# Reading a nanobody interface through its replacements

The starting design is a 124-residue nanobody modelled against a putative pterin-4-alpha-carbinolamine dehydratase from Alphaproteobacteria. All structures and outcomes here come from computation, not from experiment.

Target: MADLLPESERDAALAPLLESGWTVADGRDALTRSYQFRNFIDAFGFMTRAAIWAEKWKHHPEWSNVYNRVDVTLTTHDAGGLTELDVKLAKKMNQLADD

Starting design: EVQLVESGGGLVQPGGSLTLSCAASGFTFSTSFMAWYRQAPGKKRELVAGIDGNSYTFYMDSVKGRFTISRDNAKNSVYLQMNSLRAEDTAVYYCATNILSTSGPRRLRPVLLWGQGTLVTVSS

A model of the two together, with the target as the first chain:
Amino acid sequence: MADLLPESERDAALAPLLESGWTVADGRDALTRSYQFRNFIDAFGFMTRAAIWAEKWKHHPEWSNVYNRVDVTLTTHDAGGLTELDVKLAKKMNQLADD
Amino acid sequence: EVQLVESGGGLVQPGGSLTLSCAASGFTFSTSFMAWYRQAPGKKRELVAGIDGNSYTFYMDSVKGRFTISRDNAKNSVYLQMNSLRAEDTAVYYCATNILSTSGPRRLRPVLLWGQGTLVTVSS
Repeated sequence: MADLLPESERDAALAPLLESGWTVADGRDALTRSYQFRNFIDAFGFMTRAAIWAEKWKHHPEWSNVYNRVDVTLTTHDAGGLTELDVKLAKKMNQLADD
Repeated sequence: EVQLVESGGGLVQPGGSLTLSCAASGFTFSTSFMAWYRQAPGKKRELVAGIDGNSYTFYMDSVKGRFTISRDNAKNSVYLQMNSLRAEDTAVYYCATNILSTSGPRRLRPVLLWGQGTLVTVSS
């Protein structure tokens, strides 16, 4: 079971994600982001590639897709908040969105 | 047109305090990511502090406990309160936000846009 990000490491872990467009959710220790693609093919392709990594790491997003937009929420339910798994998947999603 | 105008810089002695202000216009401020960066002579521009659309704040380690970022959505402004200033805090300080760019190969990407900067000099 992954543990909550230690307070001493939290800012360093979250800062690059917040810079890139992630937000800490209102009222919930979770990261949220909206990715806007040029079309459905690119949005769904992104989701397909992200799903492979999510399954490999056994850490799955709360997400939805409408046409060219993918809305993502990451949190670790068993820990009650953000863990290194959330940060790791968020970074991977950023990388895949840019590919 | 997005505009970010920094103010409040100046000359201050070690241990002193300054408040930087950034007036923002041309975008939806209340939900935006805002940050302060700084660049000392001969060094890379570095993130100092940030505040997201839900007012979550974060800081670089060297300024934690000394600097406080805040926002006033009614005034479309972001502030950096700098206390216990040190010589190594001497830099040009920039206010920054994300805007969407059309240059991404598969998606619209947020890129940072920043103002002209305000000079902070800490010297005895």

Numbering is sequential along each chain, not by antibody convention. The binder's F33 in CDR1 and Y56 and F58 in CDR2 surround L18 on a target helix, while its D52 and N54 hydrogen-bond to a neighbouring loop. CDR3 pairs its backbone with target Q36 and R38 and reaches the acidic target residue D98.

Every replacement is made in the binder, on the best design so far, called the reference.

## Design 1: F33R and N54M

Q: F33 rests against target L18 and E19, and N54 hydrogen-bonds to the backbone of target V24. Evaluate F33R with N54M: better binder, worse binder, or equivalent?

A: A far worse binder is predicted, with no reliable placement on the target. Putting charge beside a leucine and removing a hydrogen-bonding amide could both hurt, but their effects cannot be separated.

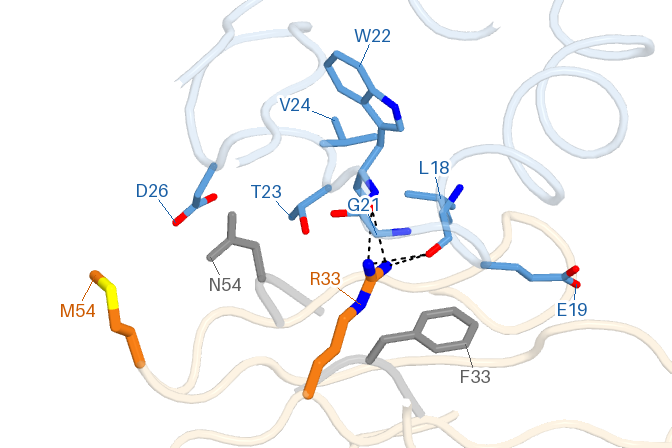
F33R and N54M near target L18, E19 and V24, with old side chains gray, new ones orange and target residues blue. Dashes in these pictures mark polar contacts in a single prediction; the discussion ignores those that don't recur across predictions.

## Design 2: N54P

Q: Proline replaces the amide that bonds to target V24. Does N54P compromise recognition of the target?

A: Yes, predicted recognition is severely compromised, and the binder's position becomes uncertain. Proline cannot donate a hydrogen bond and may also distort CDR2.

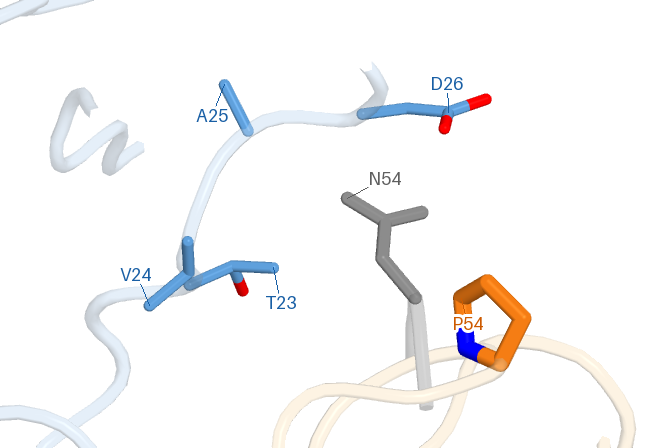
N54P, laid onto the reference pose, beside target T23 to D26.

## Design 3: N54S

Q: Serine offers a hydroxyl where N54 meets the backbone of target V24. For binding, is N54S an upgrade or a downgrade?

A: A large predicted downgrade, without a dependable bound arrangement. Polarity alone seems insufficient, so the length and geometry of asparagine's amide probably matter.

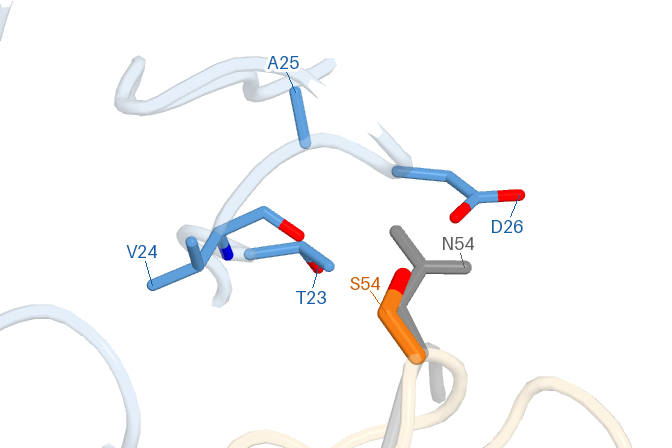
N54S on the reference pose, near target V24 and its neighbours.

## Design 4: N98W and R106K

Q: The binder's N98 hydrogen-bonds to the backbone of target E19. Its R106 pairs backbones with target R38, touches target D42 and bonds to the backbone of target D99. Is the effect of N98W with R106K on affinity positive, negative, or null?

A: Strongly negative in the prediction, which yields no trustworthy complex. Tryptophan may crowd a polar site, or lysine may miss contacts that arginine can reach.

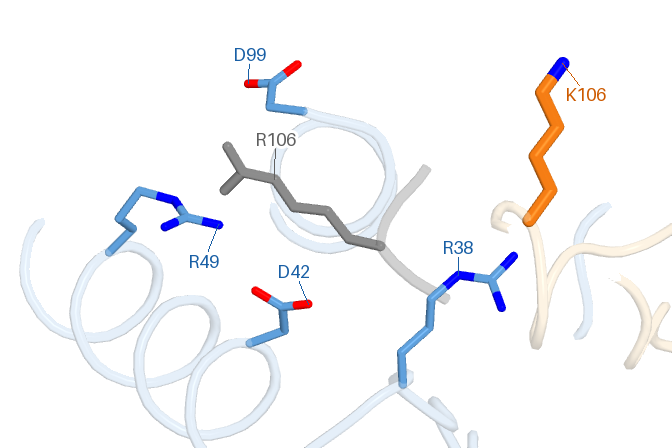
R106K on the reference pose, with target R38, D42, R49 and D99.

## Design 5: Y56F

Q: Y56 covers target L14, L18 and V24 and hydrogen-bonds to target R10. Evaluate Y56F: better binder, worse binder, or equivalent?

A: A far worse binder is expected, and its placement is unresolved. Only the hydroxyl is removed, suggesting that its bond to target R10 helps anchor the ring.

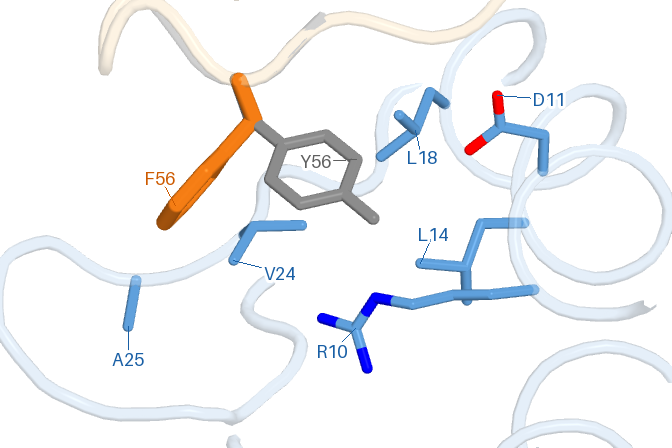
Y56F on the reference pose, among target R10, L14, L18 and V24.

## Design 6: N54A and R106G

Q: N54 bonds to target V24, while R106 contacts target R38, D42 and D99. Does N54A with R106G compromise recognition?

A: Yes, modelled recognition suffers greatly, and no clear binding mode emerges. Losing the amide may be enough, though glycine also removes arginine's reach and could loosen CDR3.

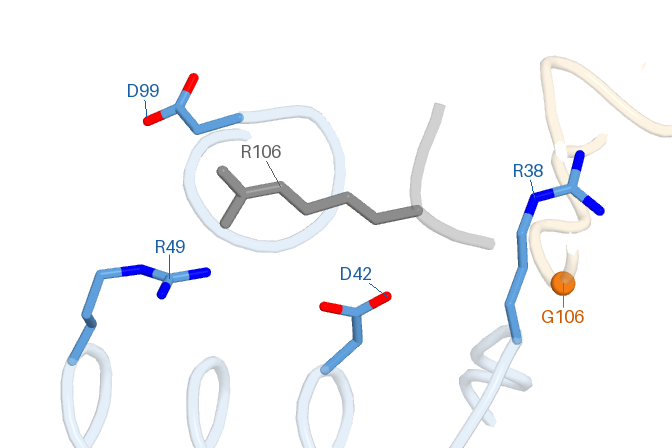
R106G on the reference pose, near target R38, D42 and D99.

## Design 7: F58Y

Q: F58 lies against target D11, A15 and L18. Is F58Y, which adds a hydroxyl, an upgrade or a downgrade for binding?

A: A large computed downgrade, leaving the binder without a convincing position. This patch may have little room for extra length or an unpaired polar group.

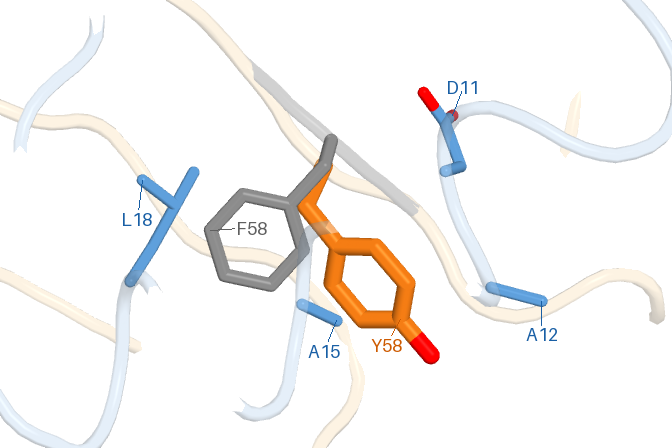
F58Y on the reference pose, beside target D11, A15 and L18.

## Design 8: R109K

Q: R109 in CDR3 forms a salt bridge with target D98. Is the effect of R109K on affinity positive, negative, or null?

A: The predicted effect is strongly positive, and R109K enters the reference. Lysine keeps the charge but only grazes target D98 in this model, so the contacts do not explain the gain.

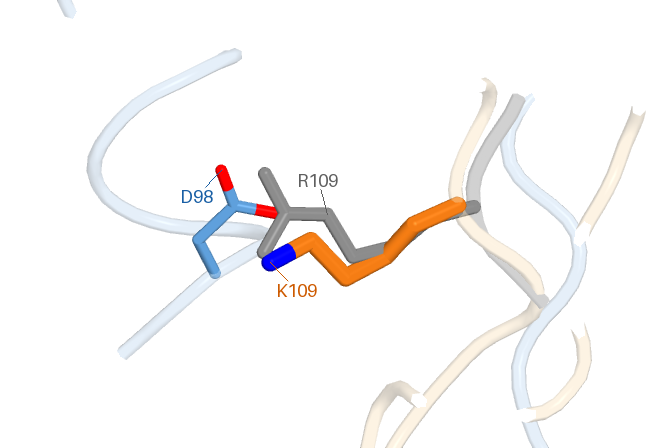
R109K beside target D98.

## Design 9: R106E

Q: R106 still pairs with the backbone of target R38 and contacts target D42 and D99. Evaluate the charge reversal R106E: better binder, worse binder, or equivalent?

A: A far worse binder, by prediction. E106 merely touches target R38, and the binder's T102, G104 and P105 lose their backbone hydrogen bonds to that residue. Repulsion from the nearby target acids plausibly displaces the loop.

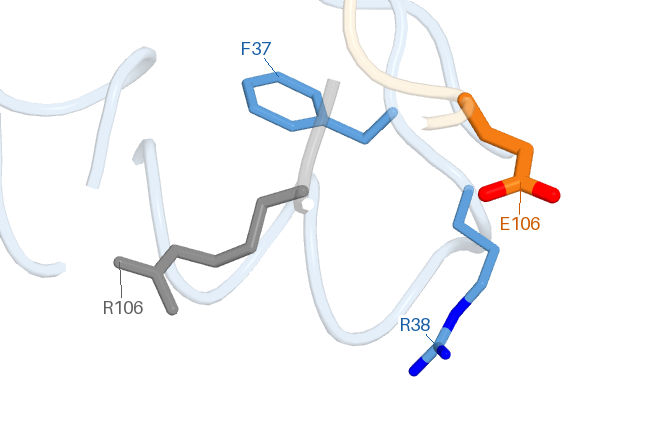
R106E near target F37 and R38, with the old binder laid onto the new pose.

## Design 10: F58V and G104A

Q: F58 contacts target D11, A15 and L18, and the backbone of G104 in CDR3 bonds to target R38. Does F58V with G104A compromise recognition?

A: No, predicted recognition improves, and both replacements carry forward. Each position keeps its partners. N54 gains contact with target D26, while Y56 leaves target L18 and L112 leaves target E19. Valine may fit the helix more comfortably, or alanine may steady CDR3, but neither is tested alone.

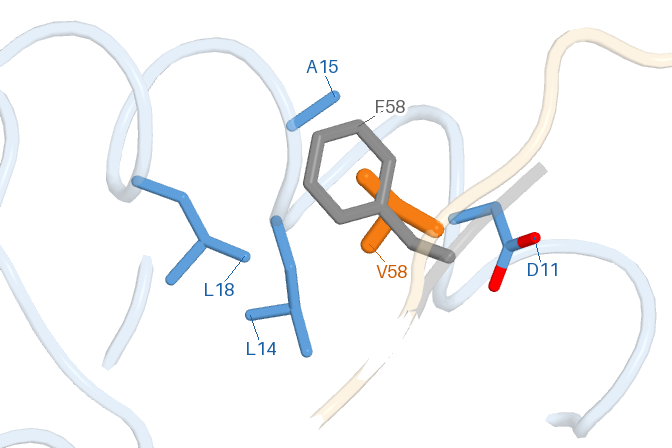
F58V with target D11, L14, A15 and L18.

## Design 11: F33W

Q: F33 sits against target L18 and E19. For binding, is the larger ring of F33W an upgrade or a downgrade?

A: Neither; the prediction is a sideways move, so F33 stays. W33 keeps both partners, and L112 regains target E19 while V58 loses target L18. These changes may cancel out.

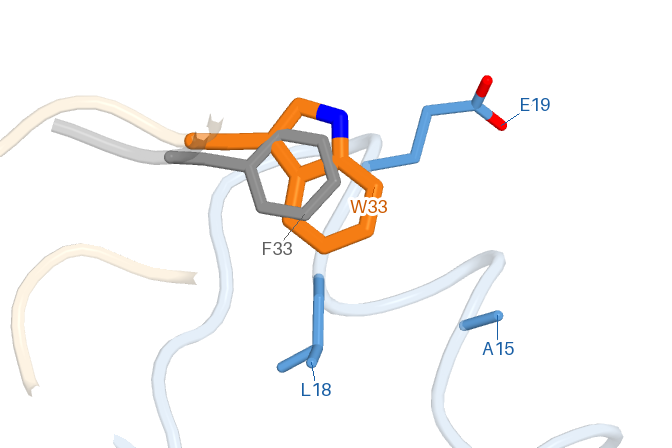
F33W beside target A15, L18 and E19.

## Design 12: R107G

Q: R107 in CDR3 touches target F37 and A97, bonds to the latter's backbone and forms a salt bridge with target D98. It also lies near the like-charged target R33. Is the effect of R107G on affinity positive, negative, or null?

A: Strongly negative as computed, with no reliable bound structure. Any relief from repulsion is probably outweighed by lost side-chain contacts and added flexibility.

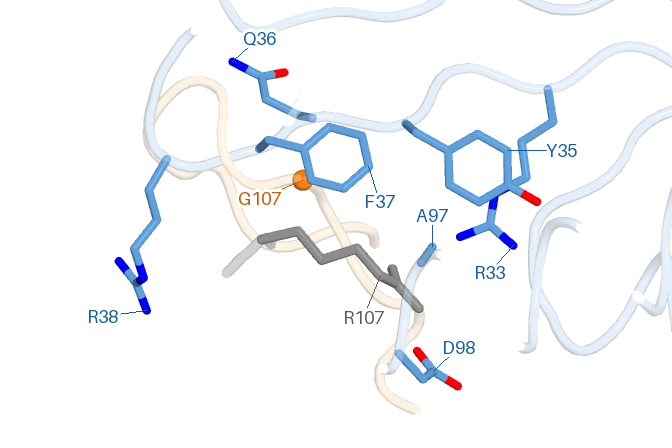
R107G on the reference pose, among target R33, F37, A97 and D98.

## Design 13: R107Y

Q: The same arginine, beside target R33, F37, A97 and D98, now becomes tyrosine. Evaluate R107Y: better binder, worse binder, or equivalent?

A: A better binder is predicted, and it becomes the reference. Y107 nestles against target Y35, F37, A97 and D98, hydrogen-bonding to the last. A neutral ring likely fills the site without repelling target R33. Elsewhere, N98 gains a bond to the backbone of target L18 and P110 meets target R33, although T102 and A104 lose their bonds to target R38.

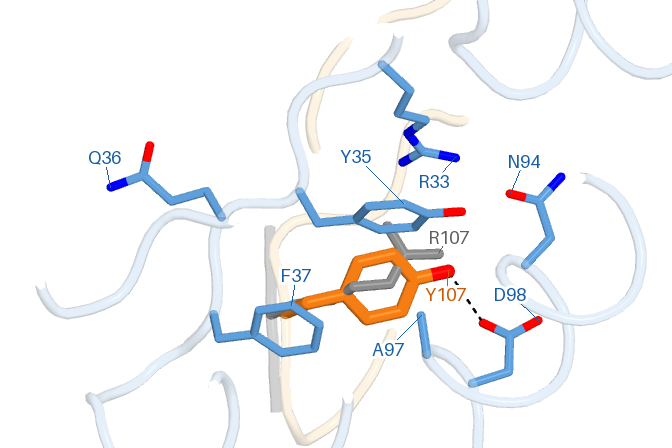
R107Y among target R33, Y35, F37, A97 and D98.

## Design 14: F33H and Y56E

Q: F33 contacts target L18 and E19, while Y56 bonds to target R10 and covers target L14 and V24. Does F33H with Y56E compromise recognition?

A: Yes, predicted recognition is badly compromised. H33 makes no lasting contact, and E56 sits against the like-charged target D26. The binder also loses hydrogen bonds from Y37 to target E19 and from D52 to target V24. Reduced hydrophobic cover and charge repulsion may both contribute.

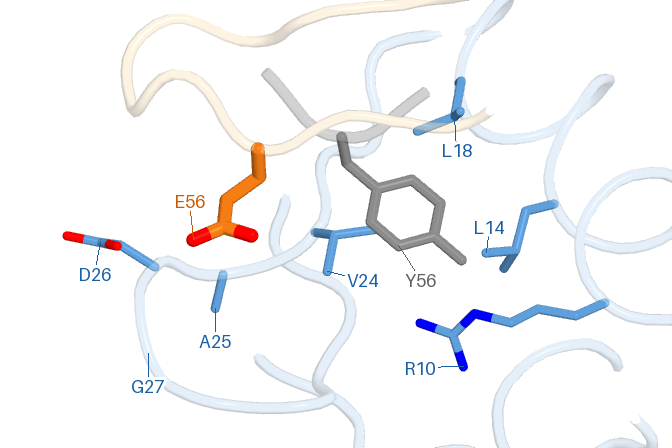
Y56E near target R10, L14, V24 and D26.

## Design 15: F33W alongside Y107

Q: With Y107 in the reference, F33 still touches target L18 and E19. Is F33W an upgrade or a downgrade in this setting?

A: Neither; predicted binding is about the same, and F33 remains. W33 holds the same partners and L112 gains target E19, but V58 and N98 lose their contacts with target L18. The larger ring again seems tolerated without adding value.

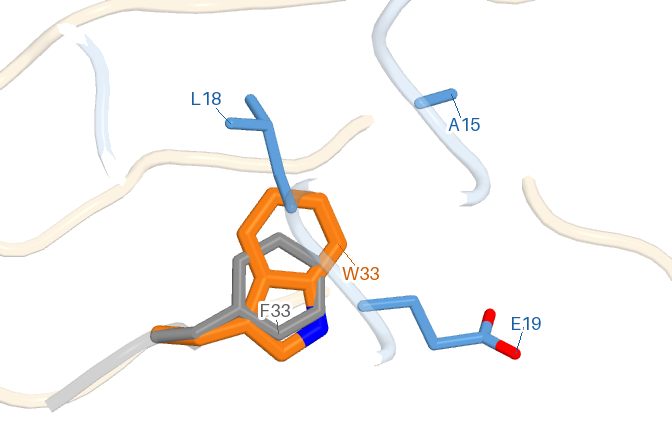
F33W with target A15, L18 and E19.

## Design 16: V58N and L112H

Q: V58 rests on target D11, A15 and L18, while L112 in CDR3 only brushes target E19. Is the effect of V58N with L112H on affinity positive, negative, or null?

A: The expected effect is strongly negative, and the binder cannot be placed with confidence. As with F58Y, polarity at position 58 may suit the helix poorly, though histidine could share the blame.

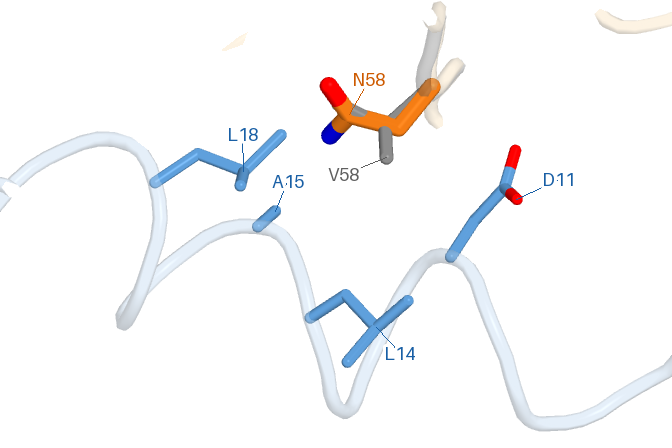
V58N on the reference pose, beside target D11, A15 and L18.

## Design 17: F33P and Y59E

Q: F33 covers target L18 and E19, and the backbone of Y59 in CDR2 bonds to target D11. Evaluate F33P with Y59E: better binder, worse binder, or equivalent?

A: A far worse binder in the model. P33 touches target T23 instead, and E59 has no stable partner. The binder's Y37 and D52 lose their hydrogen bonds to the target, while its M60 and D61 meet target D11 and its L47 meets target A15. The interface appears to slide, perhaps through loss of the ring at 33 or added charge near target D11.

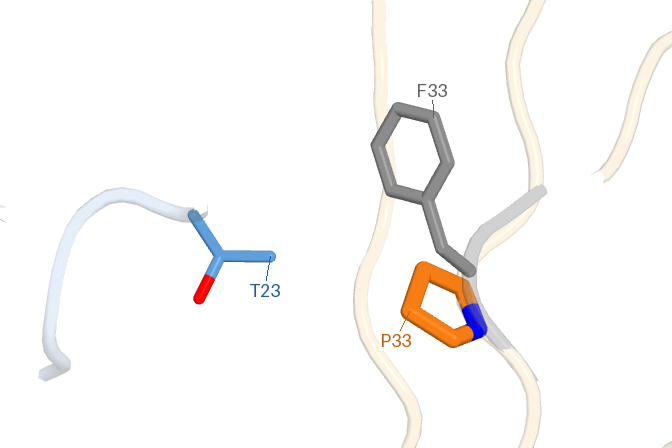
F33P near target T23, with the old binder laid onto the new pose.

## What this target wants from a binder

The best design carries F58V, G104A, R107Y and R109K and is predicted to bind far better than the start. Its interface is confidently modelled, and here K109 does form a salt bridge with target D98.

Final design: EVQLVESGGGLVQPGGSLTLSCAASGFTFSTSFMAWYRQAPGKKRELVAGIDGNSYTVYMDSVKGRFTISRDNAKNSVYLQMNSLRAEDTAVYYCATNILSTSAPRYLKPVLLWGQGTLVTVSS

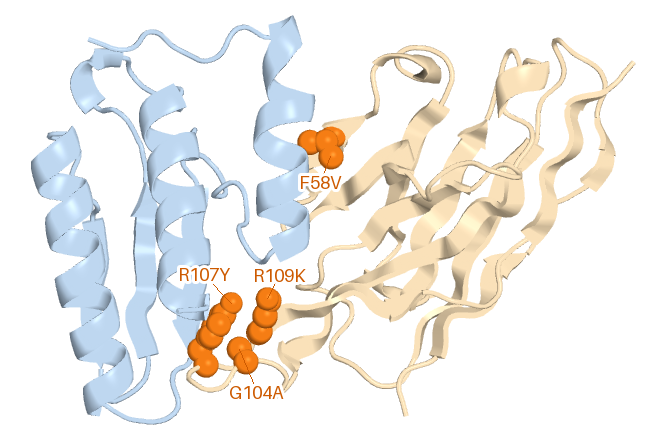
The final complex, with the target pale blue, the binder pale orange and side chains that differ from the start as orange spheres.

Around target L18, the predictions favor hydrophobic cover: phenylalanine or tryptophan at binder position 33, tyrosine at 56 with its hydroxyl reaching target R10, and a nonpolar residue at 58, where valine does best in combination with A104. They also favor asparagine at 54 against the backbone of target V24. The binder's Y37, D52, Y59, K64 and N98 supply the surrounding polar contacts.

In CDR3, the predictions favor arginine at 106 near target D42 and D99, tyrosine at 107 against target Y35 and F37, and lysine at 109 near target D98. The backbones of R106 and L108 stay paired with the target.

The changes to avoid, on these predictions, are an acid at 106, glycine at 107, and loss of the amide at 54 or the hydroxyl at 56. Polar groups at 58 also look unfavorable, as do arginine, histidine and proline at 33, although those three appear only alongside other replacements.